# Fitting a nanobody to an Asticcacaulis protein-tyrosine-phosphatase

A surface that mixes oily side chains with polar and charged groups poses a chemical problem: a binder gains by shielding the former from water, but pays for any polar group it buries without a partner. The site on this Asticcacaulis protein-tyrosine-phosphatase, formed mostly from helices and loops, was such a surface. All structures and binding outcomes here were estimated by computation, and none was measured.

Target: MSPRNILFLCSYNAGRAMVAKGILNAFASPDYRAFAAGDEPEPTPCPEALSVLARHLETVQGVRVKHWSVFTRLGAPKIDVVISLCNNAMGEICPVTLPGRPLTAHWNITDPSMATDAAARRAAFEQVYQELYARITDLIEIPLTKQGKKLEKTINAIGWLNARAA

Starting nanobody: QVQLQESGGGLVQPGGSLRLSCAASGSISRAVYVGWYRQAPGKQREQVATILPRGRLRYADSVKGRFTISRDNAKNTVYLQMNSLKPEDTAVYYCNARFLTGGLGAVDSWGQGTQVTVSS

Backbone model:
């Protein structure tokens, strides 16, 4: 009866990870629970990530973004799957090692906070929401009986199949 | 926290019908989703039917066309209509509601379960 614990991770600004956490926790079954972390999270939550979530989920309040190392400490939730949102093709790297040998997947998502204009940032966060929504919808449809390398491969394939969501 | 209580389980012959009810002690309209799960002896708990955000419905393949989930927000109640029951549907059925916390975390409320037994 323990949920599958999924950590969404991105470097520097954890805005993408916050959006993914909000989507999974709002749409998945109780068999899933999402967490979010960053490499150097800001002291306050990313306001554009909160805004896009509020537009879609209606009841979203401010959150803290945690550094990924909190999940290595005694008493932390055991992470079963790490999904990196870092865009390796754009040179963004998420070099994280957690105890317990979680499965790992990469869902390359362009950092929406790189847009400097407010309207462009809002549009970029909306696009990130739509990309993550599609991938997370596919993720939660994977049979819970799928495990190990087959599960890891399937989760990675979701990132490939949904990279061009309109 | 919102407390959930199932009712309507029992013994039924194959092909029969049951309607499960899940009464909530507080407002269930703030739940991001509500659903029914089941667990047969020696098996993992499985999703049966869920009402997701924006009213989207999700059913397990094994129950599609036979089971219908619905909710009545005025009565704070979630229902599972189960038709054409099979022995394979024998399980303890649990009601669940998930709420988001202020940190985008998830808090789940579970009922105690109601037994459904399908046998001749």
């Amino acid at each position: 009866m323990s949920p599958r614990n999924i950590l969404f991770l991105c470097s520097y600004n954890a805005g993408r990870a916050m959006v993914a956490k909000g989507i999974l926790n709002a749409f998945a079954s109780p068999d899933y629970r999402a967490f979010a972390a960053g490499d150097e999270p800001e002291p306050t939550p990313c306001p554009e990530a909160l805004s896009v979530l509020a537009r879609h989920l209606e009841t979203v309040q401010g959150v803290r973004v945690k550094h990924w190392s909190v999940f290595t400490r005694l008493g932390a939730p055991k992470i079963d799957v790490v999904i990196s949102l870092c865009n390796n093709a754009m040179g963004e790297i998420c070099p994280v090692t957690l105890p317990g040998r979680p499965l790992t997947a990469h869902w390359n998502i362009t950092d929406p906070s790189m847009a400097t204009d407010a309207a462009a940032r809002r549009a970029a966060f909306e696009q990130v929401y739509q990309e993550l929504y599609a991938r997370i919808t596919d993720l939660i449809e994977i049979p819970l009986t799928k495990q190990g390398k087959k599960l890891e491969k399937t989760i990675n394939a979701i990132g490939w199949l949904n990279a061009r969501a309109a | 926290q919102v407390q959930l209580q199932e009712s309507g389980g029992g013994l039924v012959q194959p092909g029969g019908s049951l309607r499960l009810s899940c009464a909530a002690s507080g407002s269930i309209s703030r739940a991001v989703y509500v659903g029914w799960y089941r667990q047969a002896p020696g098996k993992q708990r499985e999703q049966v039917a869920t009402i997701l955000p924006r009213g989207r419905l999700r059913y397990a393949d094994s129950v599609k066309g036979r089971f219908t989930i619905s909710r009545d927000n005025a009565k704070n109640t979630v229902y599972l209509q189960m038709n054409s029951l099979k022995p394979e549907d024998t399980a303890v059925y649990y009601c669940n509601a998930r709420f988001l916390t202020g940190g985008l975390g998830a808090v789940d409320s579970w009922g105690q379960g109601t037994q459904v037994t399908v046998s001749s």

Numbering runs sequentially along each chain, without an antibody scheme. Initially, the binder's CDR1 lay against target residues A26 and A28 to P30, its CDR2 met F27 and Y133, and its CDR3 ran along the helix bearing K21 and N25. Each trial made substitutions in the reference, the best binder up to that point.

## Trial 1: P53F + R54H

Given P53F + R54H, written hereafter as P53->F + R54->H, the binder was predicted to bind far worse. In CDR2, P53 had rested on target A26 and F27, while R54 only grazed target H56. The variant could not be placed reliably, so its contacts were unknown. Phenylalanine may have crowded the site or loosened a loop that proline had stiffened.

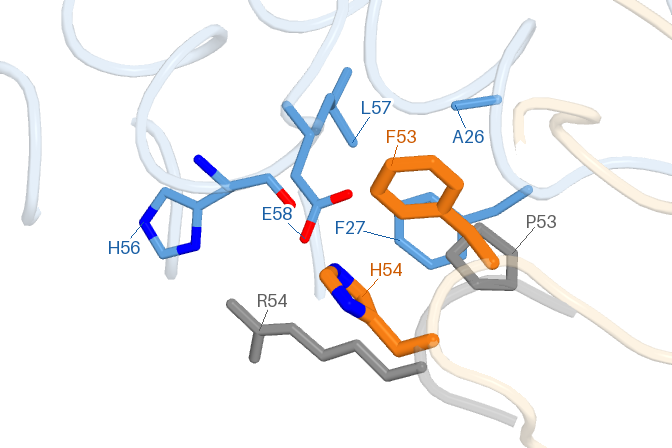
P53->F + R54->H laid onto the earlier pose, with old side chains gray, new ones orange and target residues, including A26, F27 and H56, blue. In every panel, a dashed line is a polar contact in that particular model; the text follows the consensus of the predictions, so the two can differ.

## Trial 2: L100->M + L104->Q

When L100->M + L104->Q was tried, modelled binding dropped steeply. In CDR3, L100 had touched target N25, and L104 had nestled against target K21, G22, L53 and V63. No dependable pose emerged. A polar amide plausibly suited that largely oily patch poorly, though the methionine could also have contributed.

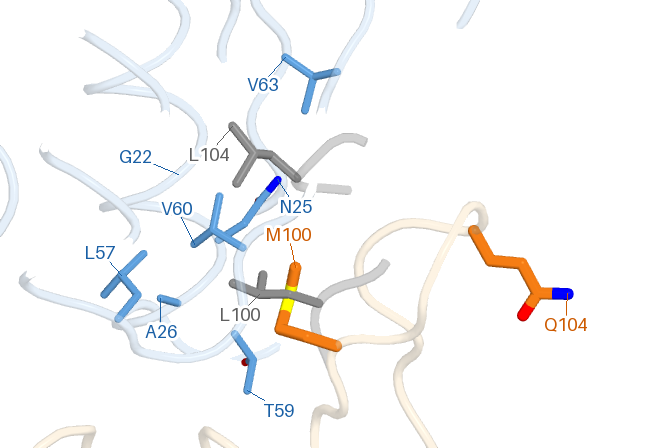
L100->M + L104->Q on the earlier pose, near target G22, N25 and V63.

## Trial 3: G102->A + L104->S

For G102->A + L104->S, the predicted outlook was strongly negative. The binder's G102 had merely brushed the target's Q61 to V63 loop, so the more obvious loss was the leucine, whose space a small, polar serine could hardly fill. Without a trustworthy pose, this remained an inference.

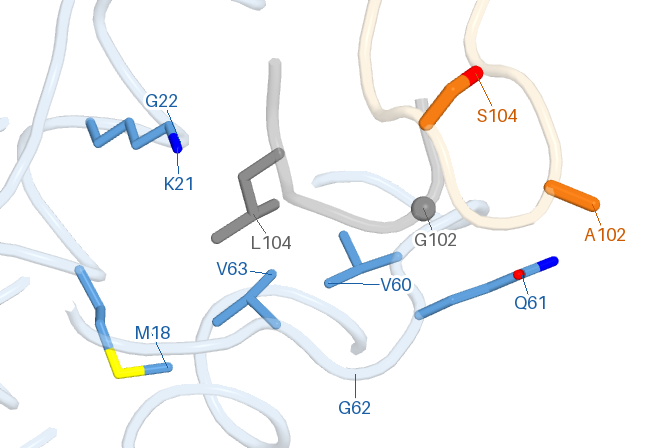
G102->A + L104->S on the earlier pose, near target K21, G22, Q61 and V63.

## Trial 4: R54->E + L100->I + D108->G

With R54->E + L100->I + D108->G included, the binder was expected to underperform the reference badly, and its placement was uncertain. Glycine removed the carboxylate that had paired binder D108 with target R33. However, the charge reversal near target H56 and the altered branching beside target N25 were equally untested on their own.

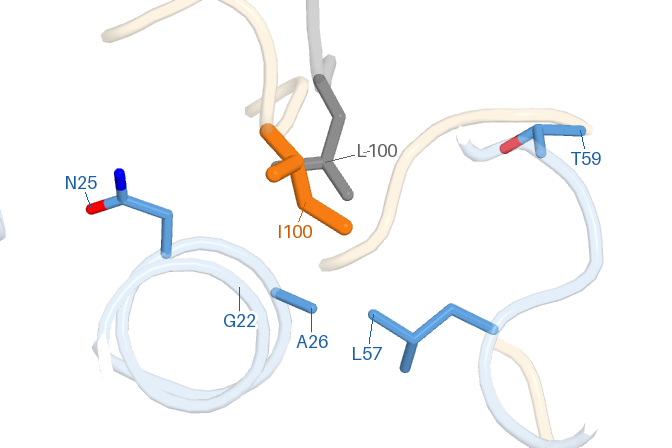
L100->I on the earlier pose, near target G22, N25 and A26.

## Trial 5: N96->R + L104->V + G105->L

Once N96->R + L104->V + G105->L was introduced, computed affinity fell sharply, with no credible pose. Binder N96 had lain against target P30, and G105 had skimmed target K21 and N25. Both gained bulk that may not have fitted, while valine shortened the hydrophobic reach of position 104. The starting design remained the reference.

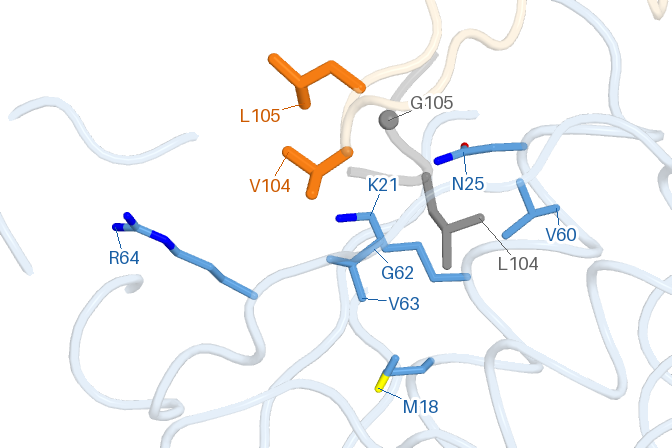
L104->V + G105->L on the earlier pose, near target K21, N25 and V63.

## Trial 6: G102->A

What G102->A did was boost predicted binding, and it was carried forward. Like the glycine, the alanine made only glancing contact with target Q61, G62 and V63, although elsewhere binder R58 gained a hydrogen bond to the backbone of target F27. The local contacts did not explain the gain; the methyl group may have restrained CDR3. This result also pointed to L104->S as the problem in trial 3.

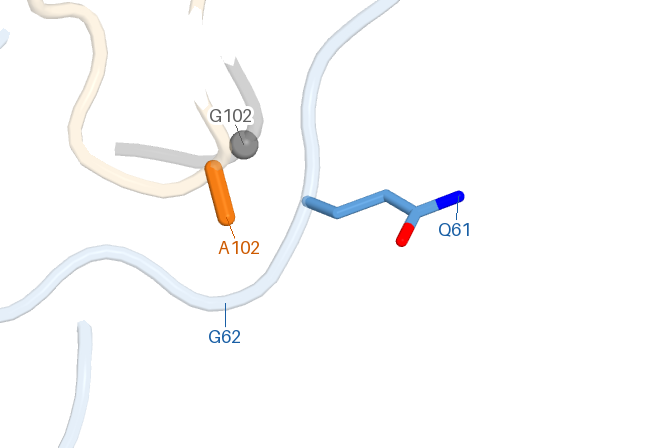
G102->A beside target Q61 and G62.

## Trial 7: Y33->A + R54->G + G55->D

Given Y33->A + R54->G + G55->D, the binder would likely bind much worse. Its Y33 had covered target A26 and A28 to P30 and hydrogen-bonded to the A28 backbone, while its R54 had bonded to the backbone of target R55. Binder G55 had no lasting contact. Stripping away both bonding side chains may explain why no convincing pose appeared.

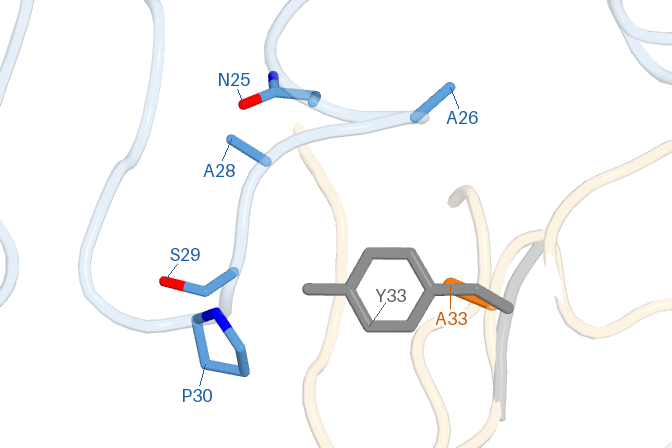
Y33->A on the earlier pose, near target A26, A28, S29 and P30.

## Trial 8: Y33->Q + R54->E

Trying Y33->Q + R54->E sent modelled binding far down and left the pose unresolved. Glutamine could still donate hydrogen bonds but lacked the ring that had covered target P30. Glutamate could not replace arginine as a donor to the backbone of target R55. Their separate effects were unknown.

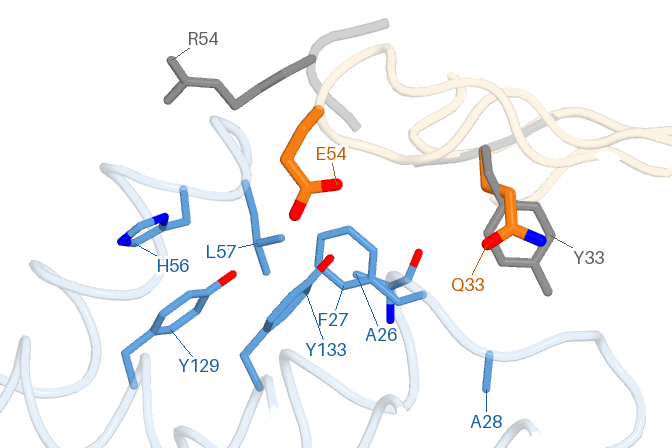
Y33->Q + R54->E on the earlier pose, near target A26, A28 and H56.

## Trial 9: P53->R + G105->F + A106->G

The computed outlook for P53->R + G105->F + A106->G was very poor. Binder P53 had now been resting on target F27 and L57, an unpromising place for a charge. In CDR3, a large ring arrived near target K21, and the methyl touching target N25 disappeared. No reliable pose distinguished these possible costs.

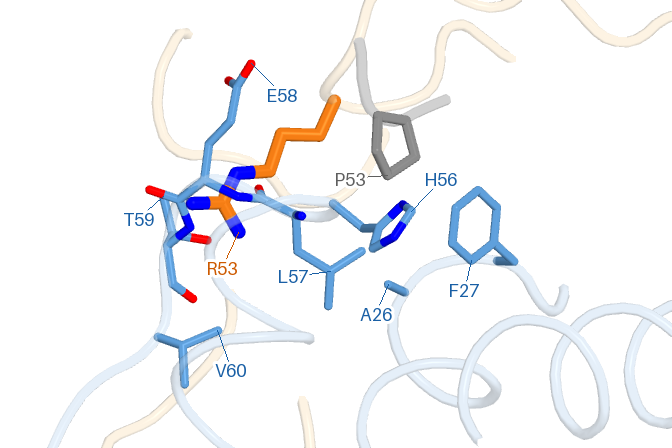
P53->R on the earlier pose, near target F27 and L57.

## Trial 10: Y33->R + P53->D

Carrying Y33->R + P53->D, the binder was predicted to trail the reference widely, and it could not be positioned with confidence. Both substitutions put charges where rings had met uncharged target residues, around P30 and F27 respectively. Shedding water there without a countercharge was probably costly.

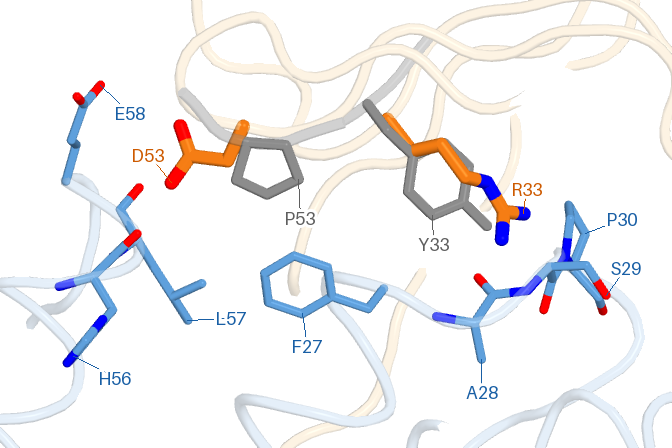
Y33->R + P53->D on the earlier pose, near target F27, A28, P30 and L57.

## Trial 11: L52->Y + G105->D

With L52->Y + G105->D introduced, predicted affinity rose greatly, and this variant became the reference. In CDR2, tyrosine kept the leucine's contact with target F27 and added a hydrogen bond to its backbone. In CDR3, aspartate turned a faint contact into a salt bridge with target K21.

Binder R58 also traded its bond to target F27 for a salt bridge with target E141, while binder Y33 and L104 lost contact with target P30 and L53, respectively. The new polar pairings apparently outweighed these losses, though neither substitution could claim sole credit.

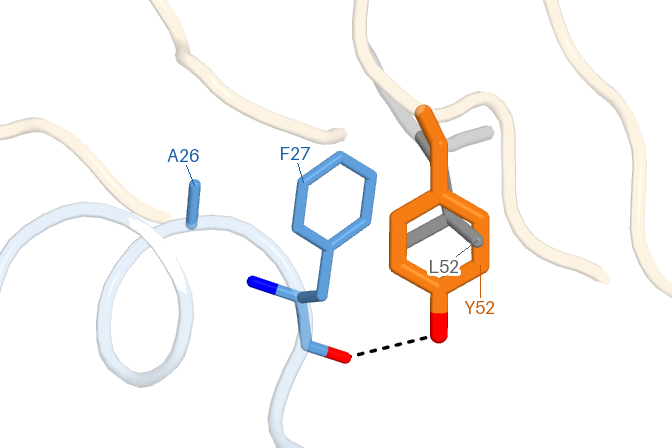
L52->Y beside target A26 and F27.

## Trial 12: Y52->P + P53->T + R98->I

The effect of Y52->P + P53->T + R98->I was a large reduction in expected binding. Binder R98 had hydrogen-bonded to the backbone of target N25, A28 and Y32, despite the like charge of nearby target R33. Isoleucine could only lean on target S29 and P30. Proline 52 lost steady contact, and the pose shifted. Threonine 53 touched target F27 and bonded to the A26 backbone, apparently too little compensation.

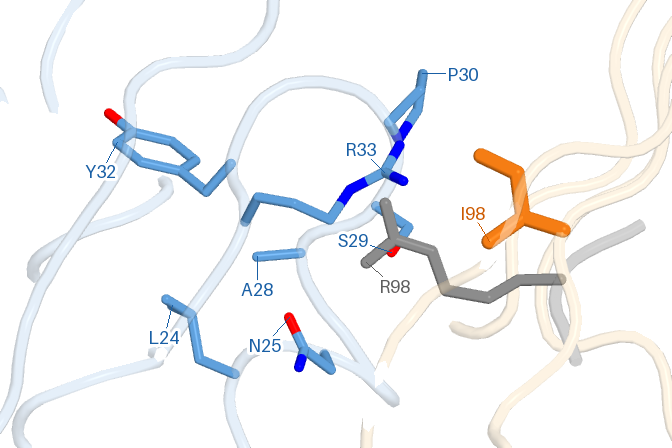
R98->I near target N25, A28, S29, P30 and Y32.

## Trial 13: V32->S + R54->Y + L104->Q

Given V32->S + R54->Y + L104->Q, the binder was likely to bind far more weakly. Serine still touched target A26, and tyrosine reached target F27 and the H56 backbone. Glutamine kept the main-chain bond to target N25 but left M18 and K21 for V60 and V63. Binder Y33 also lost its bond to target A28. Displaced packing at position 104 was a plausible cause, though not an isolated one.

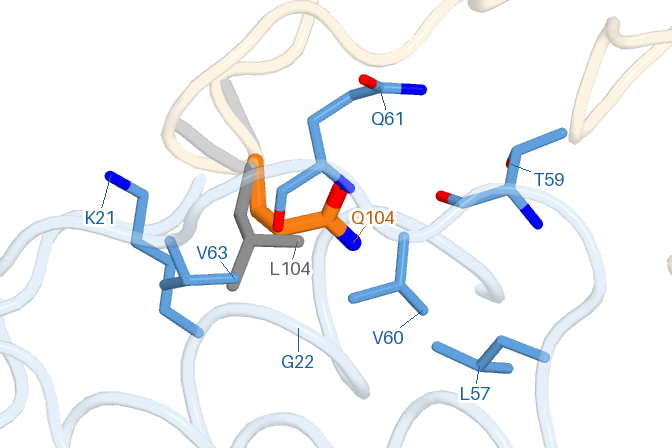
L104->Q near target K21, V60 and V63.

## Trial 14: Y33->Q + A106->P

When Y33->Q + A106->P was tried, modelled binding rose, and both substitutions were kept. Glutamine hydrogen-bonded to the backbone of target A26 as well as A28. Proline retained the alanine's contact with target N25 and reached target R33, which also gained a salt bridge from binder D105. Binder R98 lost its bond to target Y32 but no longer crowded R33.

Y33->Q had been part of the loss in trial 8, so its value probably depended on the accompanying residues. By now, the tyrosine it replaced had already left target P30.

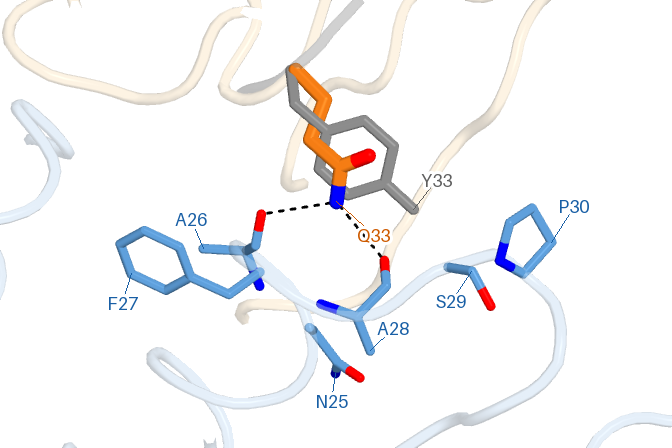
Y33->Q beside target A26 and A28.

## Trial 15: P53->G + R98->M + L104->I

For P53->G + R98->M + L104->I, the modelled outlook was strongly unfavorable, with no secure pose. Glycine removed the ring against target F27 and L57, methionine could not reproduce arginine's bonds to target N25 and A28, and isoleucine changed the shape presented to target M18, K21 and G22. Any of these could have mattered.

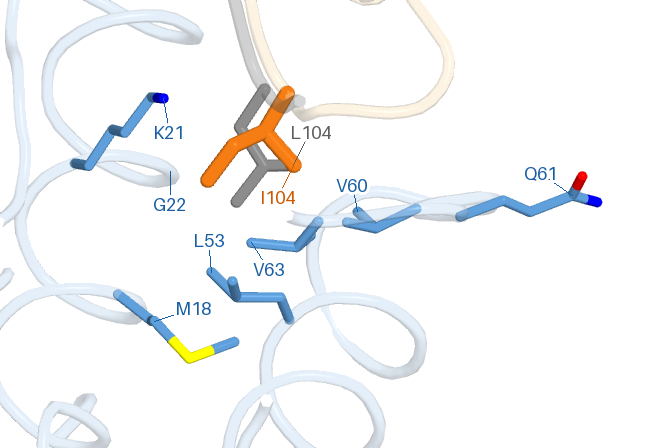
L104->I near target M18, K21 and G22.

## Trial 16: Y52->S + L104->Y

With Y52->S + L104->Y present, the binder was expected to fall well short of the reference. Tyrosine 104 kept the leucine's contacts and added target L50 and L53. Serine 52, however, scarcely reached target F27, and binder P53 came away from F27 and L57. Weakened CDR2 packing may have outweighed the added CDR3 contacts, or the larger ring may have fitted poorly.

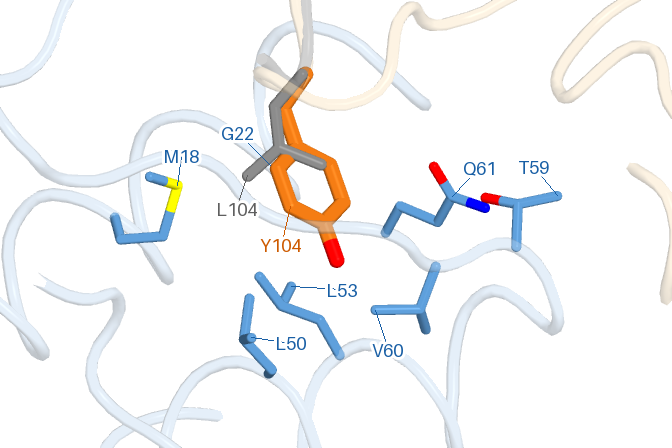
L104->Y near target M18, G22, L50 and L53.

## Trial 17: L104->D

After L104->D was introduced, computed affinity fell steeply. Aspartate abandoned the packing on target M18, K21 and G22 and hydrogen-bonded to the backbone of target V63 and R64. The pose shifted, and binder R98, A102 and G103 each lost a hydrogen bond. As a lone substitution, this was the clearest evidence that new polar contacts could not replace the leucine's hydrophobic fit.

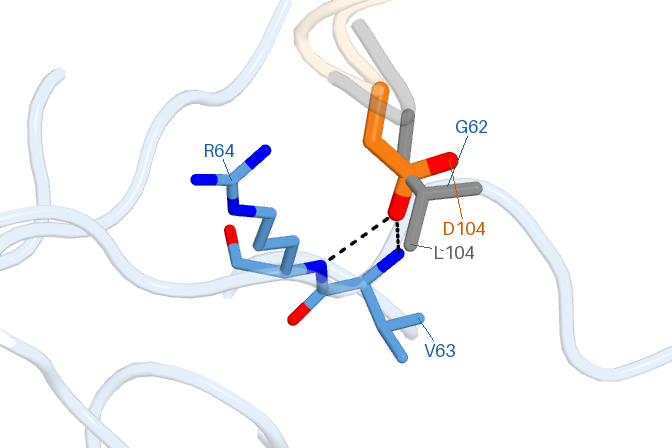
L104->D, with the old binder laid onto the new pose, near target G62, V63 and R64.

## Trial 18: V34->L + R54->E + G55->D

What V34->L + R54->E + G55->D did was improve predicted binding, and all were retained. Binder positions 34 and 55 had no steady target contact before or after, and glutamate touched target H56 less than arginine had. Binder R56 gained packing on target Y133, but Y52 lost its hydrogen bond to target F27. These contacts did not explain the gain. Both acidic substitutions had appeared in earlier losses, a warning against blaming every member of a losing group.

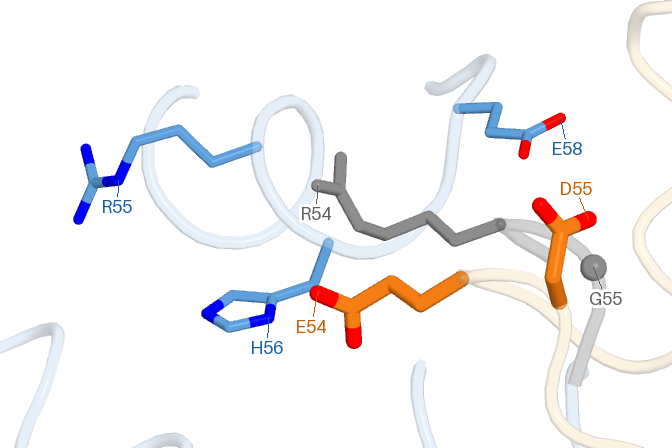
R54->E + G55->D near target R55, H56 and E58.

## The resulting design

The best design came from trial 18, with a confidently modelled interface and far better predicted binding than the start. It carried Y33->Q + V34->L + L52->Y + R54->E + G55->D + G102->A + G105->D + A106->P.

Final nanobody: QVQLQESGGGLVQPGGSLRLSCAASGSISRAVQLGWYRQAPGKQREQVATIYPEDRLRYADSVKGRFTISRDNAKNTVYLQMNSLKPEDTAVYYCNARFLTAGLDPVDSWGQGTQVTVSS

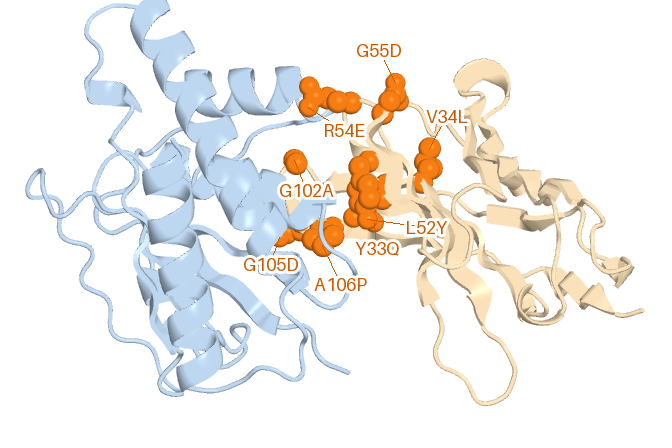
The whole final complex, with the target pale blue, the binder pale orange and side chains that differ from the start as orange spheres.

## What this target wants from a binder

The predictions favored leucine at binder position 104, against target M18, K21, G22 and L53. Every variant replacing it fared far worse, although only aspartate was tested alone. Nearby, they favored alanine at 102 and, within combined substitutions, an acid at 105 between target K21 and R33 and proline at 106.

Target F27 was best served by binder Y52 and P53, while the target backbone at N25, A26 and A28 suited hydrogen-bond donors, binder Q33 and R98. Binder R56 and R58 met target Y133 and E141, though neither was varied.

On this computed evidence, a designer should avoid small or polar residues at binder position 104, and be wary of replacing P53, shrinking Y52 or making position 98 nonpolar, remembering that these last cautions rest on grouped substitutions.